# Mutating a minibinder against a Methylophaga Mor-domain protein

The target was a Mor transcription activator domain-containing protein from Methylophaga, possibly a single domain of it.

Target sequence: MNLPDYLPPVAREIADVIGLDGLLRLVKQFGGVTIRVPGQGDLKQVLSPDQYKQFVHTFRNEKIAIPKLQARLYQVDLAETSRLLDQGFTKAEVARTQKITERAVYKRQAKQRQLENDKQQDLF

Starting binder: SIDPLDLFMEYAEQGLSDDEIDALIEANYAQARAIFAEMRRRRARGEDPENDPDIGDPDLAILLARILIHLRELRARQ

In silico complex, binder last:
Amino acid sequence: MNLPDYLPPVAREIADVIGLDGLLRLVKQFGGVTIRVPGQGDLKQVLSPDQYKQFVHTFRNEKIAIPKLQARLYQVDLAETSRLLDQGFTKAEVARTQKITERAVYKRQAKQRQLENDKQQDLF
Amino acid sequence: SIDPLDLFMEYAEQGLSDDEIDALIEANYAQARAIFAEMRRRRARGEDPENDPDIGDPDLAILLARILIHLRELRARQ
Repeated sequence: MNLPDYLPPVAREIADVIGLDGLLRLVKQFGGVTIRVPGQGDLKQVLSPDQYKQFVHTFRNEKIAIPKLQARLYQVDLAETSRLLDQGFTKAEVARTQKITERAVYKRQAKQRQLENDKQQDLF
Repeated sequence: SIDPLDLFMEYAEQGLSDDEIDALIEANYAQARAIFAEMRRRRARGEDPENDPDIGDPDLAILLARILIHLRELRARQ
């Protein structure tokens, strides 16, 4: 699976069948929408012929909630804030690029540290 | 006006190697650092670098680096 860990399981299932390109086409057109496969024909306009054939073969008669990934790509996760600080950008520079306050940068950094501690506890 | 999903798809279609992606990430970070450094120099001279259209766009450079990181992570999981 070549998808980020934060993606819902349905996104992983879709990408396994029609690839990342097919998943992204569905997200762009139908993100946040529940579709019925094959539905009223919109899938043929979105997917390539091969992607459509594979998708319908696998998911015929299912209702699929297509995730909203576009907002995720805009969202600056906590790891990105920490990564930029590790690269030597100042808190003011990070705040500017993420369109948040410097106080929010500090809060994101603190929250990332807490989440990393929680994950270590889960491993033990 | 720039849609990060469109940028992501454009990079994914180029067939970049992992080394090429990593080099582009570092190049975008270096570009952002250079632009921020020039902004600091101009402000120290009493100028307002935000009004210079030629200064460059550090926000775009960091966005491109973020998109490339997402692509790298997706390909590592294939």

None of these binders was made or assayed; every structure and binding effect is a prediction.

## Helix 1 and the binder's C-terminal end

With L5->F, E73->M, R75->N and Q78->H, the binder likely ranked above the starting design. In helix 1, F5 kept the leucine's contacts with target L24, K28 and L73 and added V27 and Q70. In helix 3, E73 had only grazed the target, whereas M73 packed against target M1, L3 and Y6. N75, like the arginine before it, made no lasting contact, and H78 reached target A15. Added nonpolar packing plausibly helped, though no mutation was isolated. This variant became the reference, the design on which new variants were built and against which they were compared.

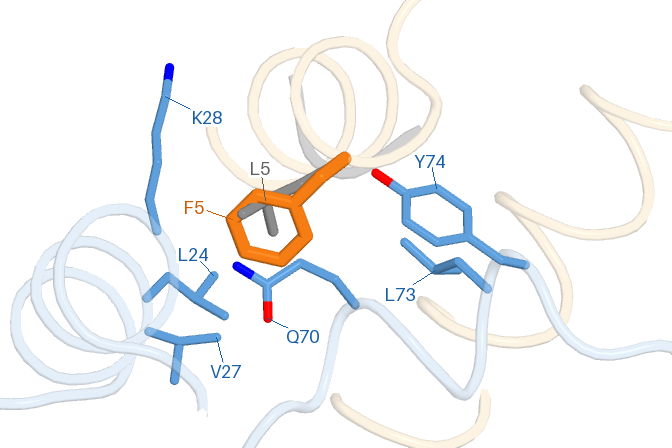
L5->F beside target L24, V27, K28, Q70, L73 and Y74, with the old side chain gray, the new one orange and target residues blue. Throughout, dashed lines are the polar contacts of just the one model drawn; the text goes by what most predictions agree on, which may be fewer bonds.

For F5->V, the predicted direction of binding was downward. Valine still touched target K28 and Q70 but lost L24, V27 and L73, suggesting that it was too short to cover this hydrophobic patch. Binder D3 also lost its hydrogen bond to target Y74, and binder R66 its salt bridge to target E80. F5 was retained.

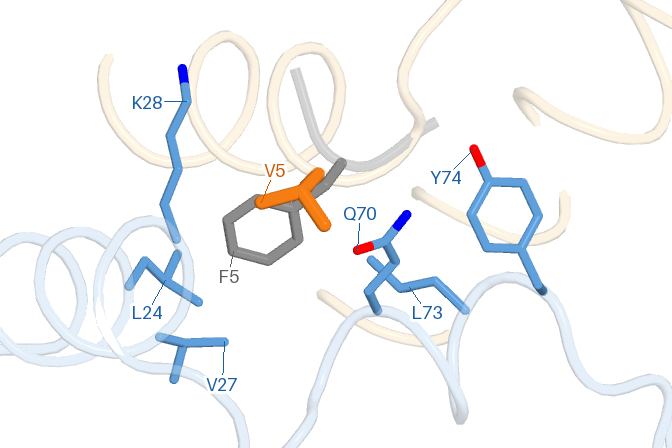
F5->V beside target L24, V27, K28, Q70, L73 and Y74.

Given F8->L and H78->Q, the binder was expected to bind more strongly. L8 met the same target leucines as F8, L24 and L73, while the restored Q78 lay against target D5 instead of A15. Binder M9 gained target R25 and binder A12 gained target L20, although the R66 salt bridge and M73's contact with target M1 dropped out. The smaller leucine may have let helix 1 settle closer, but the two mutations were not separated. Both entered the reference.

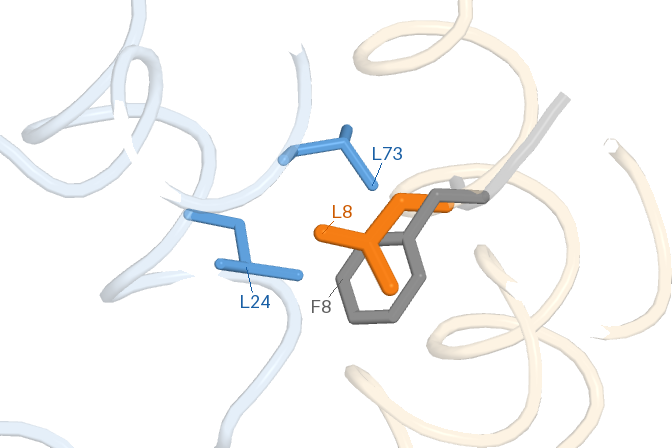
F8->L beside target L24 and L73.

## Contacts across all three helices

Binding with M9->Y and H70->D was predicted to worsen sharply. Y9 kept the methionine's target partners, L24, R25 and K28. In helix 3, D70 still hydrogen-bonded to target Y6 but no longer packed against target R72 and L73. A short, charged side chain may have suited that partly nonpolar site poorly, or the tyrosine may have disturbed helix 1, where binder A12 lost target L20. Neither mutation was kept.

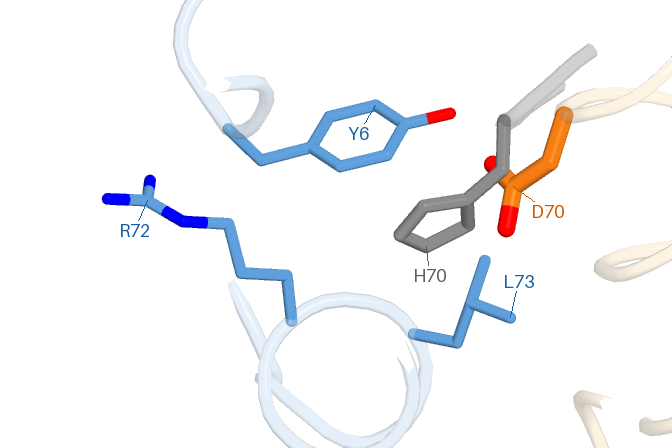
H70->D beside target Y6, R72 and L73.

Once Y29->L, E50->D, A76->Q and Q78->Y were in the sequence, predicted affinity was lower. In helix 2, L29 held target Q87 and F89 but lost L84, and binder R33 lost its hydrogen bond to the target Q87 backbone. D50 preserved the loop's salt bridge to target R96. In the tail, Q76 gained a backbone hydrogen bond with target R12, while Y78 left target D5 and only brushed P4. Reduced helix 2 contact was one plausible cause, and the reference stood.

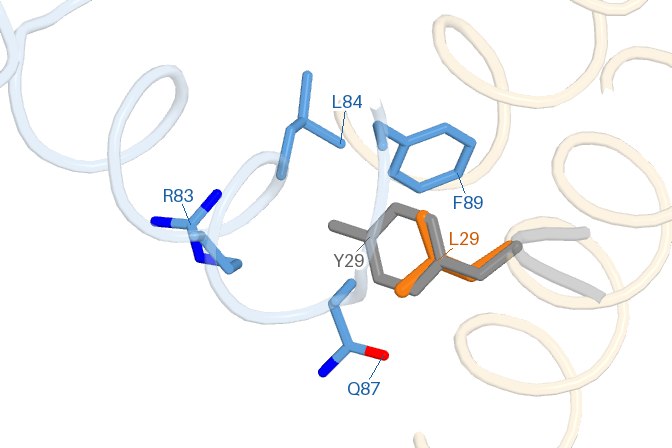
Y29->L beside target R83, L84, Q87 and F89.

The E13->Y and Y29->L mutations severely compromised predicted affinity. Y13 removed a negative charge near target D21 and packed against target L20, but L29 again fell short of target L84. The binder shifted on the target, pulling its D3 and P4 off target Y74. Both L29 variants fared poorly, which suggested that the longer tyrosine was useful, although neither isolated it. The pair was discarded.

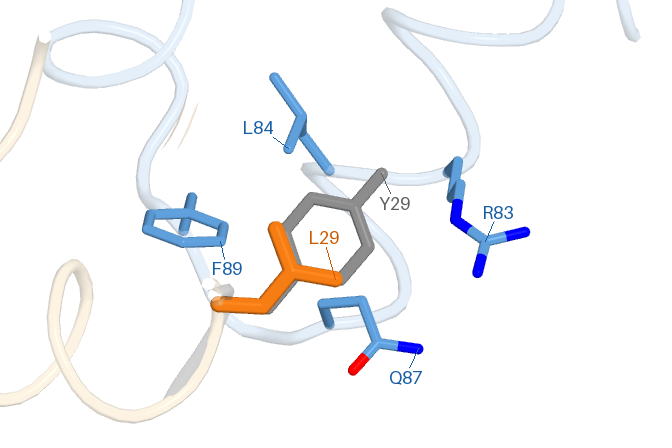
Y29->L with the old binder laid onto the new pose, beside target R83, L84, Q87 and F89.

With F36->Q and M73->I, the binder likely ranked far below the reference. No reliable bound arrangement emerged, so only the old contacts could be read. F36 in helix 2 had lain against target F89, E93, R96 and T97, and M73 against target Y6. Replacing a broad aromatic ring with a polar amide could have been costly, as could the shorter, branched isoleucine. F36 and M73 stayed.

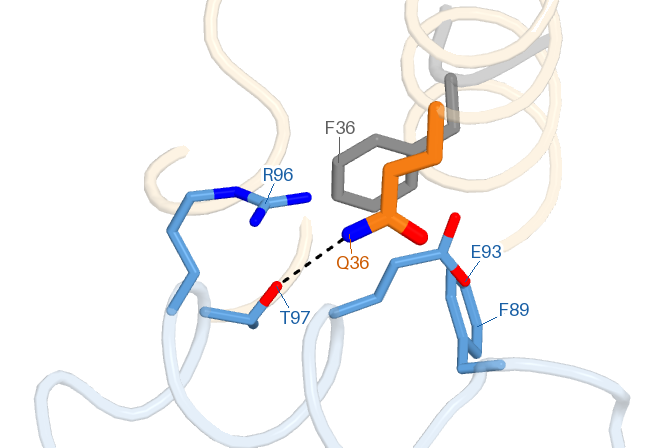
F36->Q beside target F89, E93, R96 and T97.

For F5->L, I69->E, L74->R and Q78->A, predicted binding moved steeply downward. L5 lost target V27 and L73. E69 traded packing against target R83 for a salt bridge, but sat near the negative target E80. L74 had packed against target Y6, L7 and L20, whereas R74 merely grazed target R12, and A78 lost target D5. The binding position shifted, perhaps because hydrophobic contact was lost at both ends of the binder. The reference was unchanged.

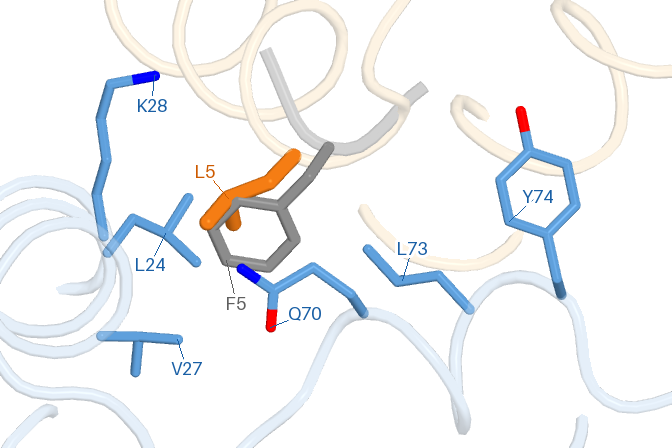
F5->L beside target L24, V27, K28, Q70, L73 and Y74.

## The end of helix 3 and the face of helix 1

Given L74->M alone, the binder was expected to bind more strongly. M74 kept the packing against target Y6, L7 and L20 and the backbone hydrogen bond with target R12, and also reached target L24. Methionine is unbranched and flexible, which probably let it extend farther into this hydrophobic site without bringing in a charge as arginine had. It was carried into the reference.

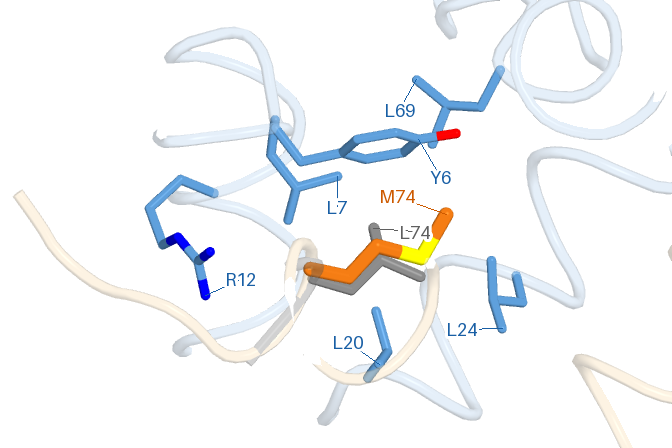
L74->M beside target Y6, L7, R12, L20, L24 and L69.

Binding with E13->D and R72->N was predicted to hold roughly level. D13 left a negative charge near target D21. N72 gave up the arginine's contact with target L3, and binder M73 and Q78 lost target L3 and D5, respectively. These contacts seemed to matter little, and the reference stayed.

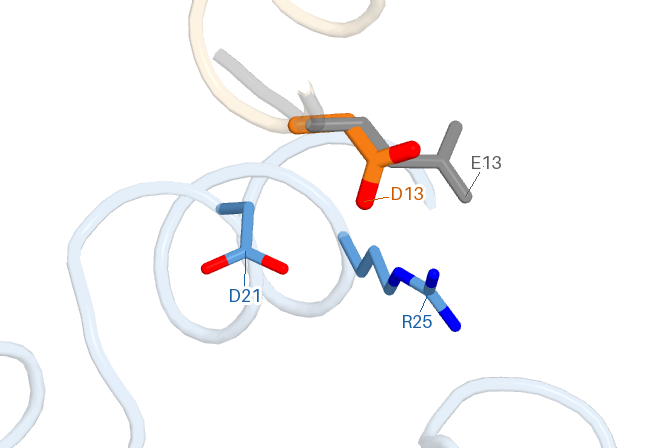
E13->D beside target D21 and R25.

## Helix 2 and the surrounding interface

Once A32->V was in the sequence, computed affinity was much lower. Valine touched target F89 just as alanine had, but binder I62 lost F89 and binder R33 lost its hydrogen bond to the target Q87 backbone. The extra bulk probably kept these neighbors from closing around the ring, and valine is also less comfortable in a helix. A32 was retained.

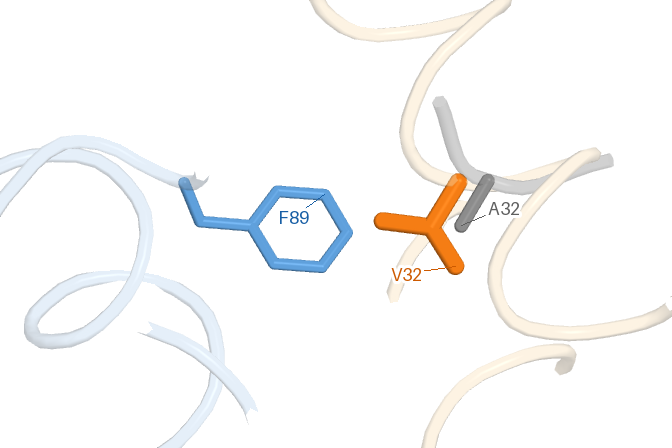
A32->V beside target F89.

The L8->A and R77->H mutations compromised predicted affinity. A8 scarcely reached target L24 and L73, and binder P4 and R66 lost their contacts with target L73 too. In the tail, H77 packed against target R12, easing the arginine's like-charge approach but giving up its salt bridge to target D16. Either loss could have contributed, and neither mutation was adopted.

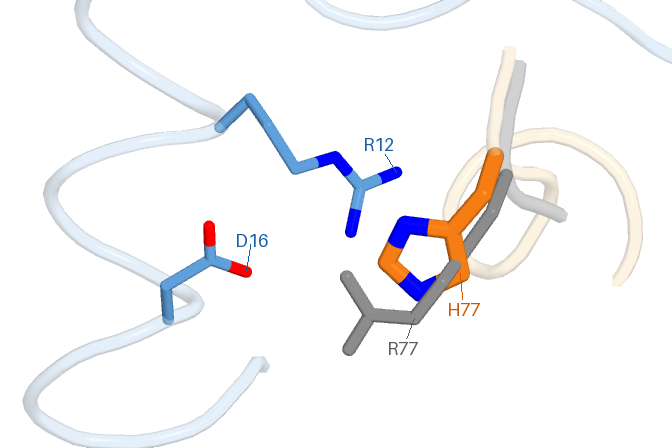
R77->H beside target R12 and D16.

With D3->V, P4->V, R66->P and N75->W, the binder likely ranked far below the reference. The complex could not be modelled with confidence. D3 had made polar bonds to target K28 and Y74, P4 had rested on target L73 and Y74, and N75 had been marginal. R66 had hydrogen-bonded to the target L73 backbone and lain against target E80. Proline could not make that bond and might have kinked helix 3, but the cause remained unresolved. The variant was set aside.

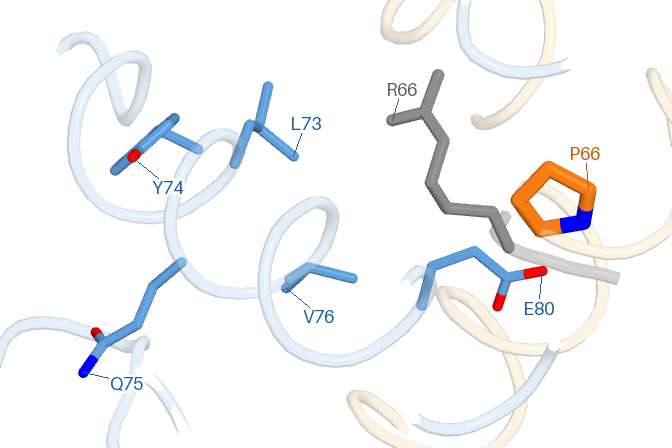
R66->P beside target L73, Y74, Q75, V76 and E80.

For D6->N, A12->G, F36->A and R77->H, the predicted direction of binding was sharply downward. Again no trustworthy complex was obtained. The mutations removed the charges that had paired D6 with target K28 and R77 with target D16, the methyl group against target L20, and the ring against target F89. Both variants lacking F36 gave uncertain structures, consistent with an anchoring role but not proof of one. The reference stood.

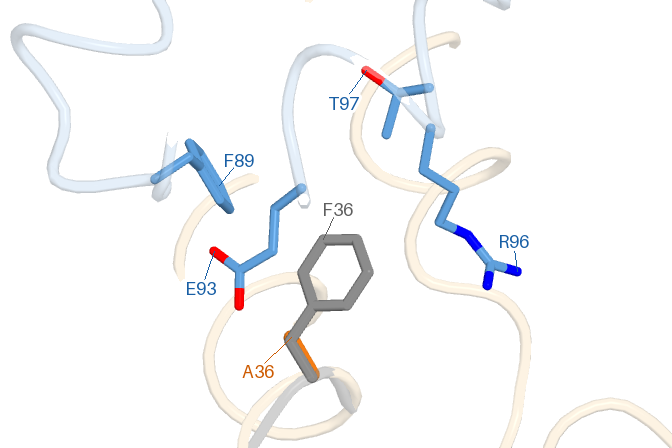
F36->A with the variant laid onto the earlier design's pose, beside target F89, E93, R96 and T97.

Given L8->S, A12->D, R40->V and H70->L, the binder was expected to bind far less strongly. Its placement was too uncertain to assign new contacts. Polar side chains replaced those that had faced target L20, L24 and L73 from helix 1. Nonpolar ones replaced R40, which had paired with target E93, and H70, which had hydrogen-bonded to target Y6. Any of these mismatches could have mattered, and none was kept.

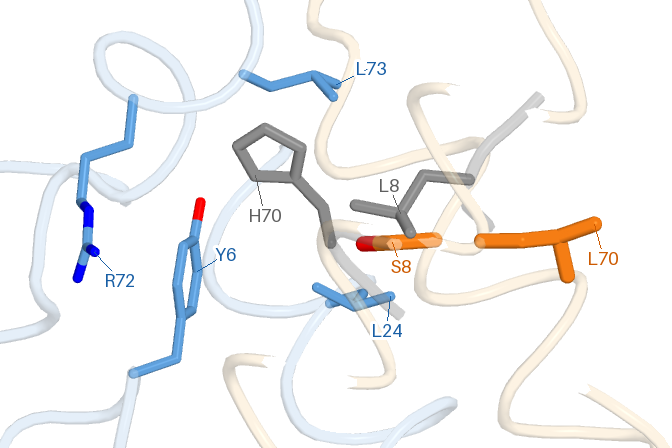
H70->L and L8->S with the variant laid onto the earlier design's pose, beside target Y6, L24, R72 and L73.

Binding with E26->N was predicted to stay about the same. E26 in helix 2 had only skimmed target Q87, and N26 made no persistent contact, as expected of a peripheral position. Binder R72 and M73 lost target L3, again at no evident cost. The reference kept E26.

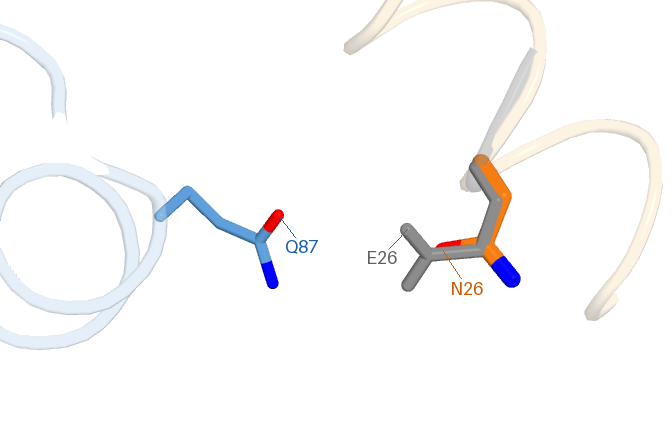
E26->N beside target Q87.

## The middle of helix 3

Once E13->K, R33->S, R66->H and L71->S were in the sequence, predicted affinity was far lower. K13 formed no steady bridge to target D21, and S71 lost the leucine's faint contact with target L20. S33 still touched target F89, and H66 moved from target E80 to V76, but the arginines' hydrogen bonds to the target Q87 and L73 backbones were gone. Binder Y29 swung from target F89 toward E80 and R83. The shorter side chains may have loosened this region, and the variant was dropped.

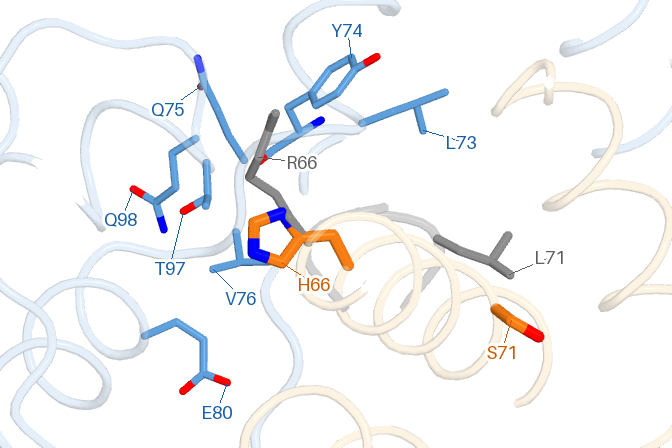
R66->H and L71->S beside target L73, Y74, Q75, V76, E80, T97 and Q98.

The H70->Q mutation compromised predicted affinity. Q70 preserved the hydrogen bond to target Y6 and packing against target Y6 and L73, but lost target R72. Binder M74 also lost target L24, and binder R72 and M73 lost target L3. As with aspartate, the hydrogen bond alone seemed insufficient without histidine's ring. H70 remained.

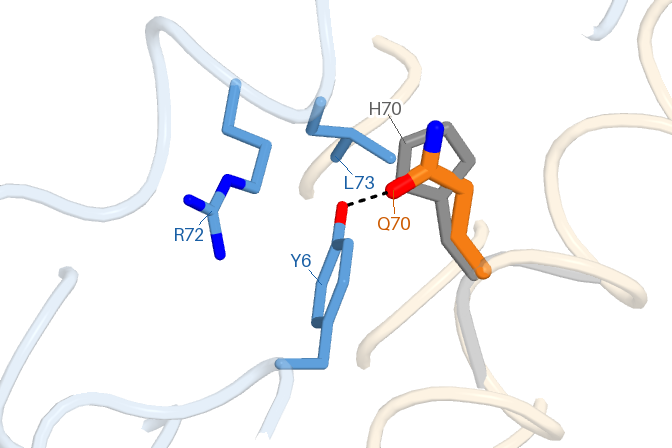
H70->Q beside target Y6, R72 and L73.

## What the target favors

The best design carried L5->F, F8->L, E73->M, L74->M and R75->N, with position 78 back at glutamine. It was predicted to bind far better than the start, through a confidently modelled interface.

Final binder: SIDPFDLLMEYAEQGLSDDEIDALIEANYAQARAIFAEMRRRRARGEDPENDPDIGDPDLAILLARILIHLRMMNARQ

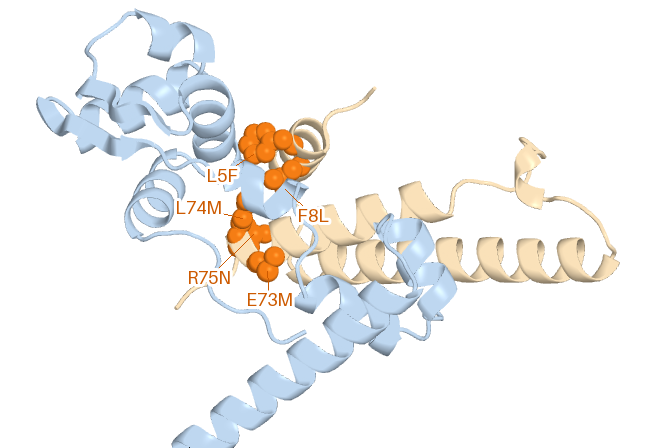
The whole final complex, with the target pale blue, the binder pale orange and side chains that differ from the start as orange spheres.

The predictions favored hydrophobic side chains sized to each site. Single mutations gave the clearest evidence: a large ring at binder position 5 against target L24, V27 and L73, flexible methionine at 74 against target Y6, L7, L20 and L24, and small alanine at 32 beside target F89. At 70 they favored histidine, which both hydrogen-bonded to target Y6 and packed against target R72 and L73.

Combined mutations gave weaker support for binder L8 against target L24 and L73, M73 against target Y6, and aromatic Y29 and F36 around target F89. They were also consistent with keeping binder R33 and R66 for bonds to the target backbone, and binder D3, D6, R40 and R77 opposite complementary charges. Binder positions 26 and 72 appeared tolerant.

The predictions argued against shrinking binder position 5, enlarging 32 or replacing the ring at 70. Less certainly, they disfavored polar or charged side chains at 8, 12, 36 and 74, and proline within helix 3.